# Mutating a minibinder against a Chloroflexota DUF1579 protein

The target was a DUF1579 domain-containing protein from Chloroflexota. Its site combined strands and loops, with hydrophobic side chains and prolines set among acidic residues.

Target sequence: MSHQDSSPHHFLAQLSGNWTGNSKLWLEPDKLADDAPIAGTIQIVLDGRFALFLYQSSIQGEAQHGMFTFGFNTTSNQYEASWVDSFHNNTAIMFCIGDEKENGFQVLGSYPDPTGGPDWNWRTEVELIDANYLTITAYNITPEGEEAKAIEMTLTKVKK

Starting binder, 64 residues: GRRLLLGMTLQEMAREGLEEKLAARGLTIDDLTREERREELREVYSDMSDEMRDARDDDDDDDR

Predicted complex (target, then binder):
Amino acid sequence: MSHQDSSPHHFLAQLSGNWTGNSKLWLEPDKLADDAPIAGTIQIVLDGRFALFLYQSSIQGEAQHGMFTFGFNTTSNQYEASWVDSFHNNTAIMFCIGDEKENGFQVLGSYPDPTGGPDWNWRTEVELIDANYLTITAYNITPEGEEAKAIEMTLTKVKK
Amino acid sequence: GRRLLLGMTLQEMAREGLEEKLAARGLTIDDLTREERREELREVYSDMSDEMRDARDDDDDDDR
Repeated sequence: MSHQDSSPHHFLAQLSGNWTGNSKLWLEPDKLADDAPIAGTIQIVLDGRFALFLYQSSIQGEAQHGMFTFGFNTTSNQYEASWVDSFHNNTAIMFCIGDEKENGFQVLGSYPDPTGGPDWNWRTEVELIDANYLTITAYNITPEGEEAKAIEMTLTKVKK
Repeated sequence: GRRLLLGMTLQEMAREGLEEKLAARGLTIDDLTREERREELREVYSDMSDEMRDARDDDDDDDR
């Protein structure tokens, strides 16, 4: 059974559970803007095809809600994600595509430049460090390719 | 204004902040080169970050 342990859909199933922790926000390199408690649930849906992560936190004391859908597309052989968030994206859906990495996967999406220039990139890294410790880290990437950490969710599984 | 913050994305807030900053100087985004736009946008994000930190410091005293 090591073959099933390396399967993308078996990995997604390992994310299942209730998670609590902290979410950190940077709006510029290396200078923390905010941090807050975060809680959410990852549920495996559609017969093991997707992991659905619904979470809530706050930004400056105001409620923040978000949702990721994580999948693995067996036609393209890549991980995929959709991301919605009441603070970051408001009503937009970010679609992201990428590949496995150590302890998980990373996916790349994009969003429009506020000044009308080329799109910015946004990389999300999902890592299950161990069965009870999960990180979701996002990097903001300028059109020129310079990147900085923008979000870091550090999550511990509840009711082990 | 402030009412718009409740329904705006981060990128929309940054754009609005940039427009206000430039308008105070009699400028629009079109008056700037791409390099100048990037520098001004960087300052907008830095100001937003400072405001978030300042608001957290105030909340420690007025948590009612």

The binder's helix 1 and the loop before it lay against target F87, N89, N90, Y111 and P114. Helix 2 stretched from target W120 and E144 past L27 to D34 and D35. All structures and binding effects here were predicted by computation, and none was measured experimentally.

## 1. R34N and S49V

The R34N/S49V candidate, built from the starting design, was predicted to be the weaker binder. In helix 2, asparagine lost the arginine's packing on target P118. Valine pressed against target L27, E28, K31 and A33, which serine had only grazed, while binder M52 and R53 lost some packing. Crowding may have contributed, but the mutations were not separated.

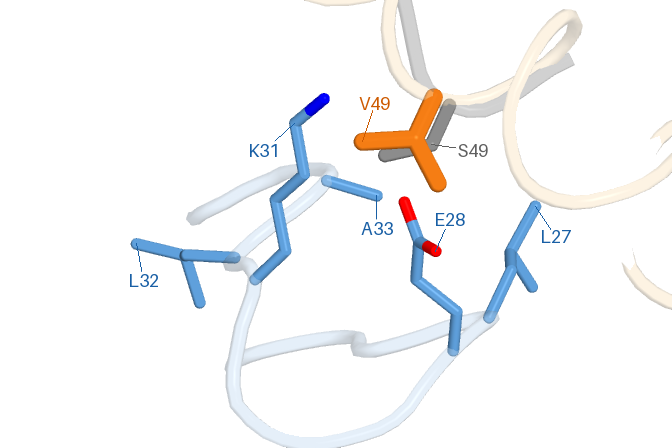
S49V is shown with the old side chain in gray, the new one in orange, and target L27, E28, K31, L32 and A33 in blue. Dashes in these pictures mark polar contacts in a single prediction; the discussion ignores those that don't recur across predictions.

## 2. D50Y and E51T

In the D50Y/E51T candidate, predicted recognition of the target was about unchanged, so the starting design remained the incumbent. Replacing D50 in helix 2 removed both a salt bridge to target K31 and a like-charge approach to E28, effects that may have cancelled. Binder E51 had only brushed target Q60, leaving little to lose.

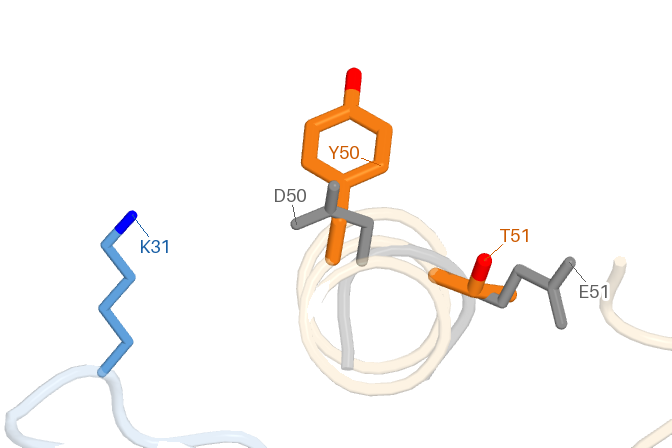
D50Y and E51T are shown with target K31.

## 3. Q11N and S46D

Here Q11N with S46D sharply lowered predicted binding, and the complex could not be modelled reliably. Binder Q11 in helix 1 had rested on target Y111 and P114, and S46 in helix 2 had hydrogen-bonded to target E28. An aspartate beside that glutamate would plausibly be repelled, though either mutation could have been responsible.

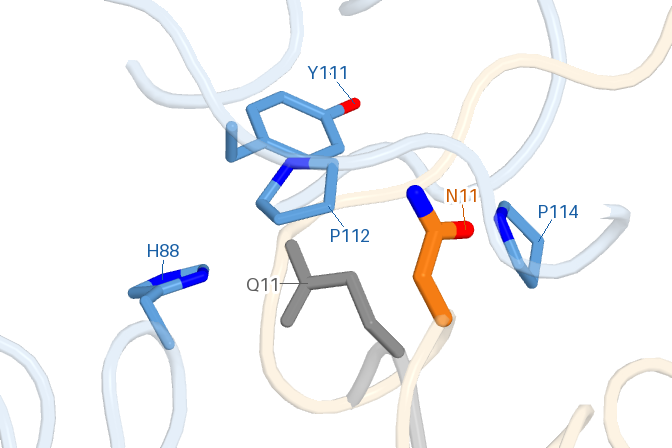
Q11N is shown with target H88, Y111, P112 and P114.

## 4. L10V and S49Q

The pair L10V and S49Q badly hurt computed binding, leaving no dependable pose. Binder L10, at the start of helix 1, had packed against target L27 and F87 and shared a backbone hydrogen bond with F87. Valine may have fallen short of that patch, while glutamine added bulk beside the target's L27–A33 stretch.

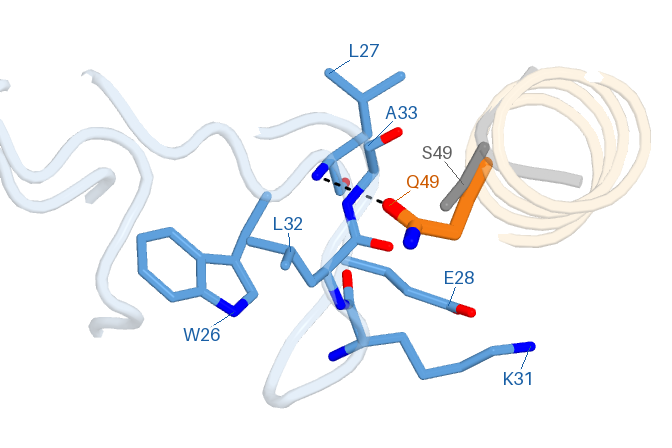
S49Q is shown with target W26, L27, E28, K31, L32 and A33.

## 5. R37Y and S49I

With R37Y and S49I, predicted recognition was far poorer than in the incumbent, and the binder's placement was uncertain. Binder R37 in helix 2 had lain against target T115 and hydrogen-bonded to its backbone. A rigid tyrosine may not have reproduced that arrangement, and isoleucine again enlarged position 49.

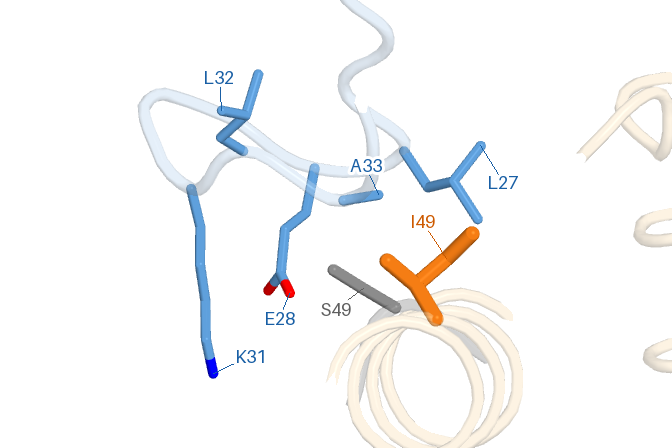
S49I is laid onto the earlier design's pose, beside target L27, E28, K31, L32 and A33.

## 6. M52I and R56K

The M52I/R56K candidate was predicted to be the stronger binder and became the incumbent. Late in helix 2, methionine had contacted target L25, L27, A33 and Q60, whereas isoleucine sat against D34, I59 and Q60. Lysine kept the salt bridge to target D34 and the hydrogen bond to D35's backbone, but lost the D35 salt bridge. Binder A55 also gained contact with target Q60, and binder D50 no longer sat close to target E28. The helix may have seated better, though neither mutation could be credited alone.

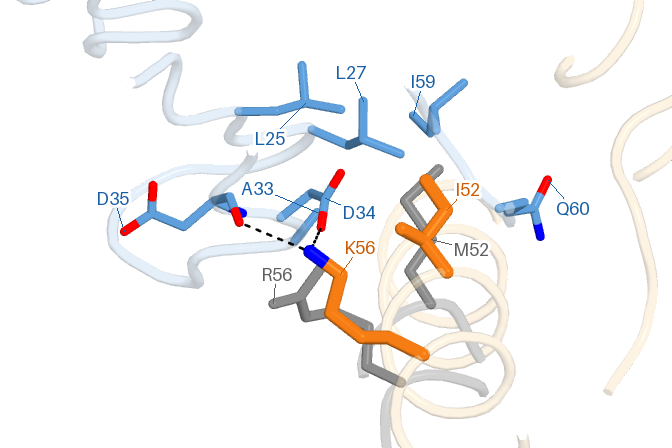
M52I and R56K are shown with target L25, L27, A33, D34, D35, I59 and Q60.

## 7. M8N and T9K

In the M8N/T9K candidate, modelled recognition was poorer. In the loop before helix 1, asparagine took up contact with target N89, while position 9 shifted from N89 to N90. Binder G7 lost its backbone hydrogen bond to target N90, and binder Q11 and I52 lost some packing. These losses apparently outweighed new contacts with target L27.

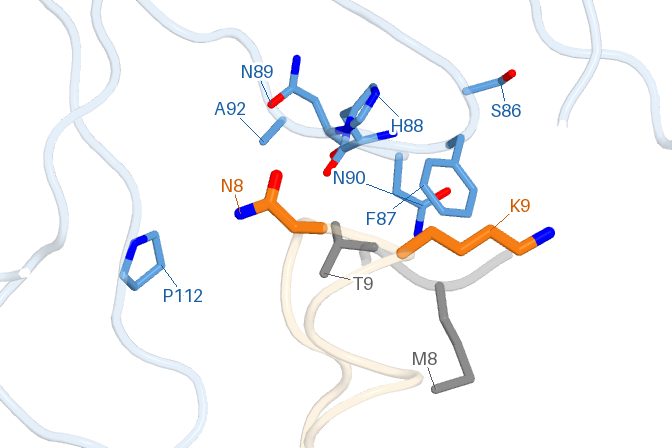
M8N and T9K are shown with target F87, H88, N89 and N90.

## 8. T9E and S49M

Here T9E with S49M greatly lowered predicted binding, and no trustworthy pose emerged. Binder T9 had packed against target N89. Glutamate brought negative charge toward an already acidic target, and methionine put a long side chain at position 49. Either could have interfered.

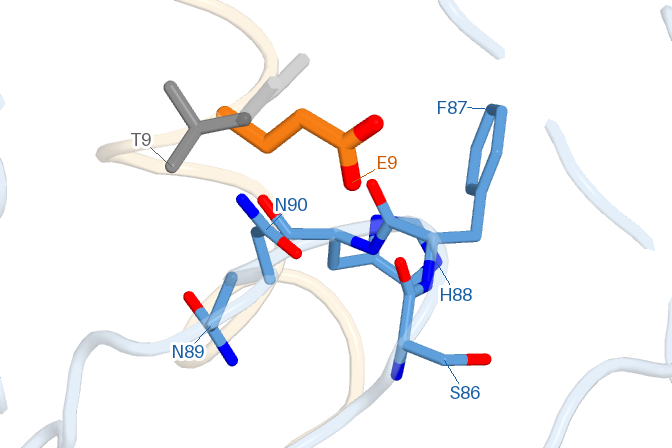
T9E is laid onto the earlier design's pose, beside target S86, F87, H88, N89 and N90.

## 9. Y45R

Evaluated alone, Y45R severely hurt predicted binding. The tyrosine in helix 2 had packed against target L27, whereas arginine only skimmed L27, E28, Y111 and P114. Binder L10 and M48 gained contact with that leucine without compensating. The aromatic ring probably covered this hydrophobic spot better than a flexible, charged side chain could.

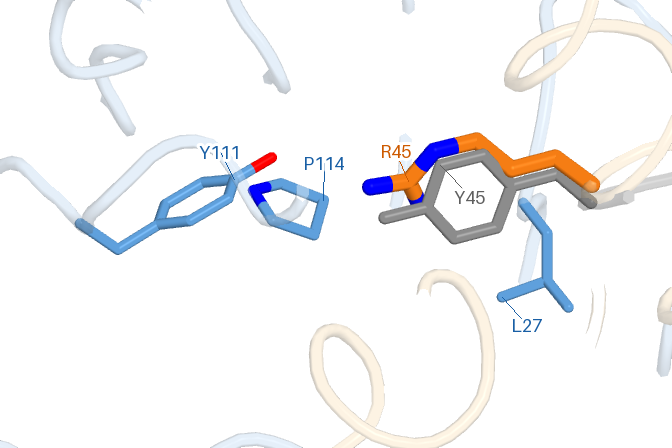
Y45R is shown with target L27, Y111 and P114.

## 10. G7Y and Q11N

With G7Y and Q11N, computed recognition was poorer than in the incumbent. Tyrosine lost the loop glycine's backbone hydrogen bond to target N90 and found no lasting contact, perhaps because the loop needed glycine's conformational freedom. Asparagine stayed on target P114 and hydrogen-bonded to the backbone of P112, but gave up packing on Y111.

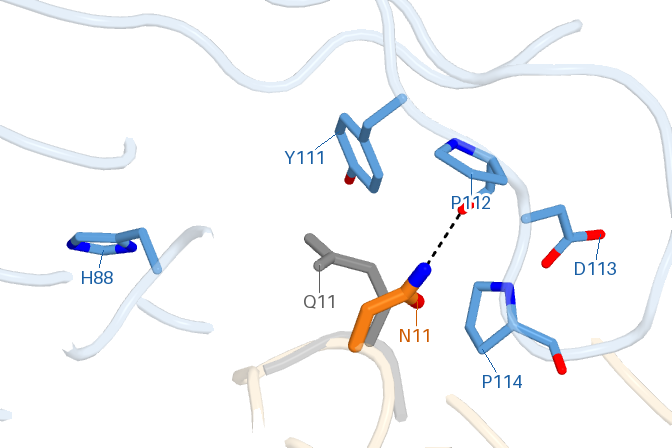
Q11N is shown with target H88, Y111, P112, D113 and P114.

## 11. S49V

The S49V candidate was predicted to be a far weaker binder than the incumbent and could not be placed reliably. This time position 49 was isolated. Serine had only lightly touched the target's L27–A33 stretch, yet valine, glutamine, isoleucine and methionine all appeared in losing candidates. A likely explanation was a gap with room for only a small side chain.

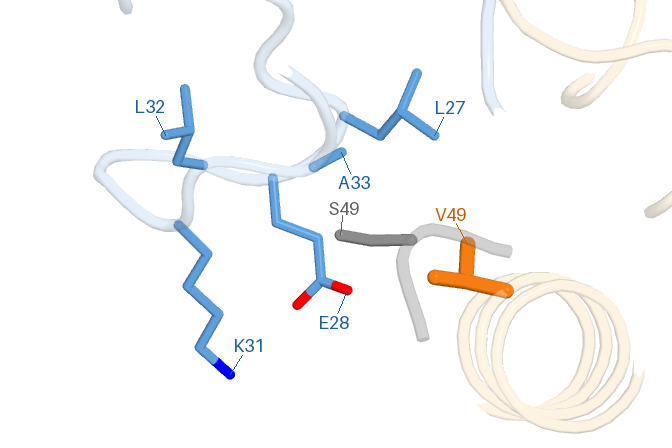
S49V is shown with target L27, E28, K31, L32 and A33.

## 12. R34K

In the R34K candidate, predicted recognition was essentially intact, and the incumbent stayed. Arginine had packed against target P118 and formed a salt bridge with E144, while lysine held neither contact. Those interactions seemed dispensable, at least with the positive charge retained.

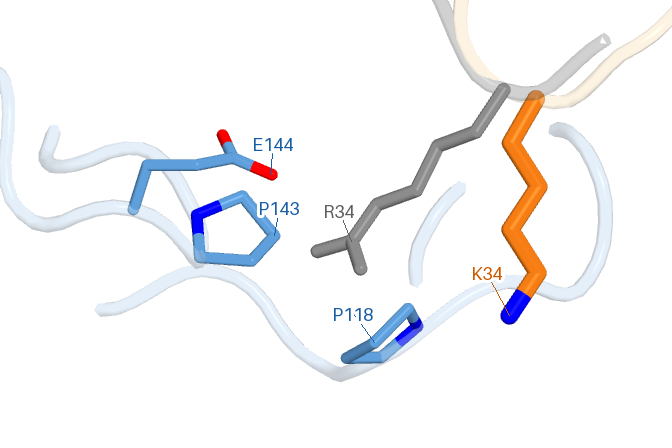
R34K is shown with target P118, P143 and E144.

## 13. Q11P

Here Q11P raised predicted binding and was carried forward. Proline packed against target Y111 and P114 as glutamine had, and neighbouring binder L10 gained contact with target H88. Proline often suits the first turn of a helix and sits well against aromatic rings, so it may have steadied helix 1 while offering a compact nonpolar surface.

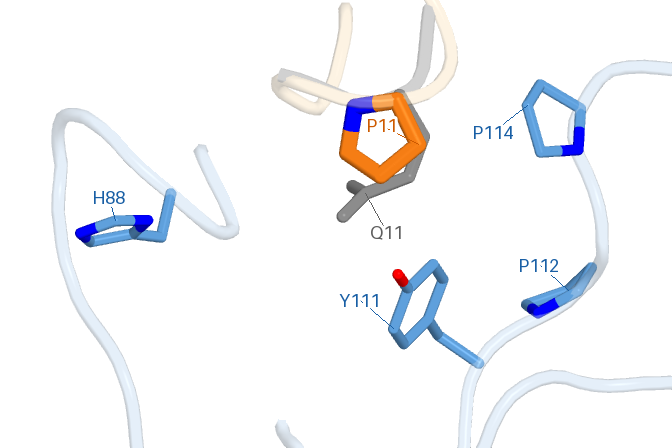
Q11P is shown with target H88, Y111, P112 and P114.

## 14. P11I and D60E

Together, P11I and D60E hurt modelled binding. Isoleucine still met target Y111 and P114, and binder T9 gained packing on target N90. Position 60, in the binder's tail, made no stable contact with either side chain. The contacts did not explain the decline.

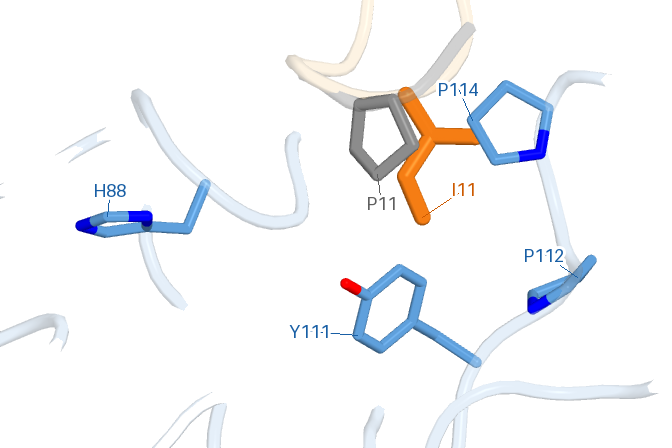
P11I is shown with target H88, Y111, P112 and P114.

## 15. P11I

With P11I alone, predicted recognition was poorer than in the incumbent, so the loss did not require D60E. Isoleucine again kept target Y111 and P114 as partners. This suggested that proline's advantage lay in its ring shape or backbone constraint, beyond simple hydrophobicity.

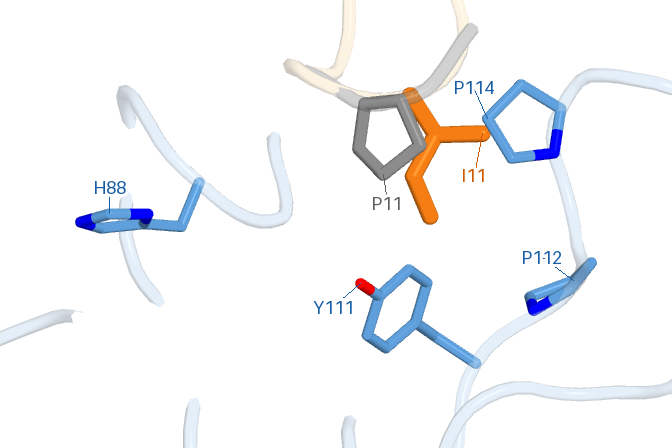
P11I is drawn beside target H88, Y111, P112 and P114.

## 16. R38Q and E51R

The R38Q/E51R candidate was predicted to be the weaker binder. In helix 2, R38 had lain against target W120 and formed a salt bridge with E144. The shorter, neutral glutamine did neither, and binder R34 lost its packing on target P118. Position 51 only grazed target Q60 before and after, making R38Q the likelier cause, though it was not tested alone.

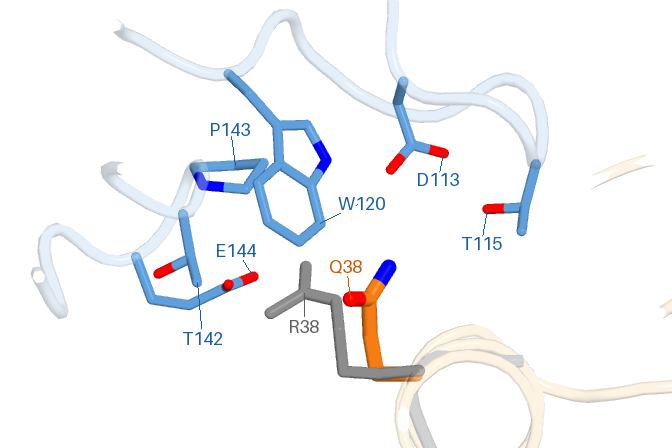
R38Q is shown with target D113, T115, W120 and E144.

## 17. R34I and R53S

In the R34I/R53S candidate, computed recognition was poorer. Isoleucine gave up target P118 and E144, as lysine had, but also removed the charge. Serine, late in helix 2, relieved a like-charge approach to target K31 but scarcely reached A33, and binder S46 lost its hydrogen bond to target K31. The decline could have come from either position.

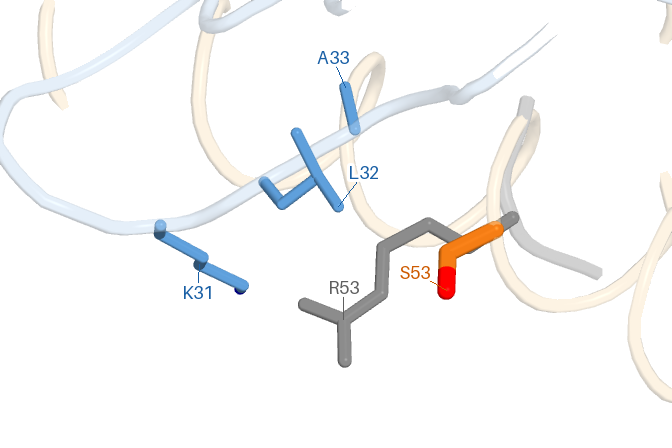
R53S is shown with target K31, L32 and A33.

## 18. T9S and R53W

Here T9S with R53W raised predicted binding, and both were kept. Serine preserved threonine's contact with target N89. Tryptophan removed the positive charge near target K31, extended packing from A33 to L32 and D34, and formed a backbone-to-backbone hydrogen bond with A33. Binder L10 regained target L27 and its backbone bond to F87, and binder M13 gained F87 as a partner, although binder P11 left target P114. The broad indole plausibly suited this stretch, but its effect was not separated from that of T9S.

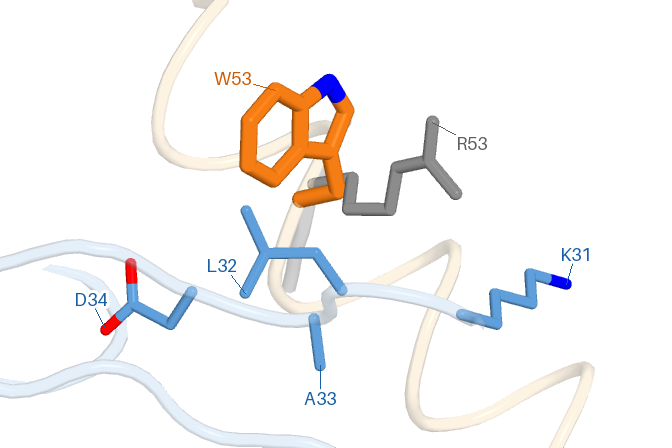
R53W is shown with target K31, L32, A33 and D34.

## What this target wants from a binder

Candidate 18 was the best design overall. It carried T9S, Q11P, M52I, R53W and R56K, and was predicted to bind far better than the start, with a confidently modelled interface.

Final sequence: GRRLLLGMSLPEMAREGLEEKLAARGLTIDDLTREERREELREVYSDMSDEIWDAKDDDDDDDR

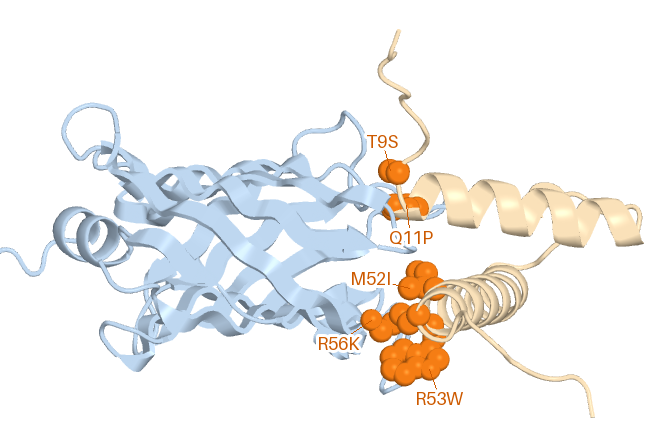
The final complex is shown with the target in pale blue, the binder in pale orange, and side chains that differ from the start as orange spheres.

Around helix 1, the predictions favored keeping binder G7 for its backbone bond to target N90, and L10 against target L27, F87 and H88. Proline at position 11, against target Y111, was the only gain traced to a single mutation.

Along helix 2, the clearest preferences were for tyrosine at 45, covering target L27, and a small serine at 49. Paired mutations gave less direct support for arginines at 37 and 38, facing target T115, W120 and E144. They also favored isoleucine at 52 against target I59 and Q60, tryptophan at 53 over target L32–D34, and lysine at 56 beside target D34. Lysine at 34 and the joint replacement of 50 and 51 were tolerated.

The predictions argued most strongly against enlarging position 49 or putting arginine at 45, and also against exchanging the proline at 11 for isoleucine.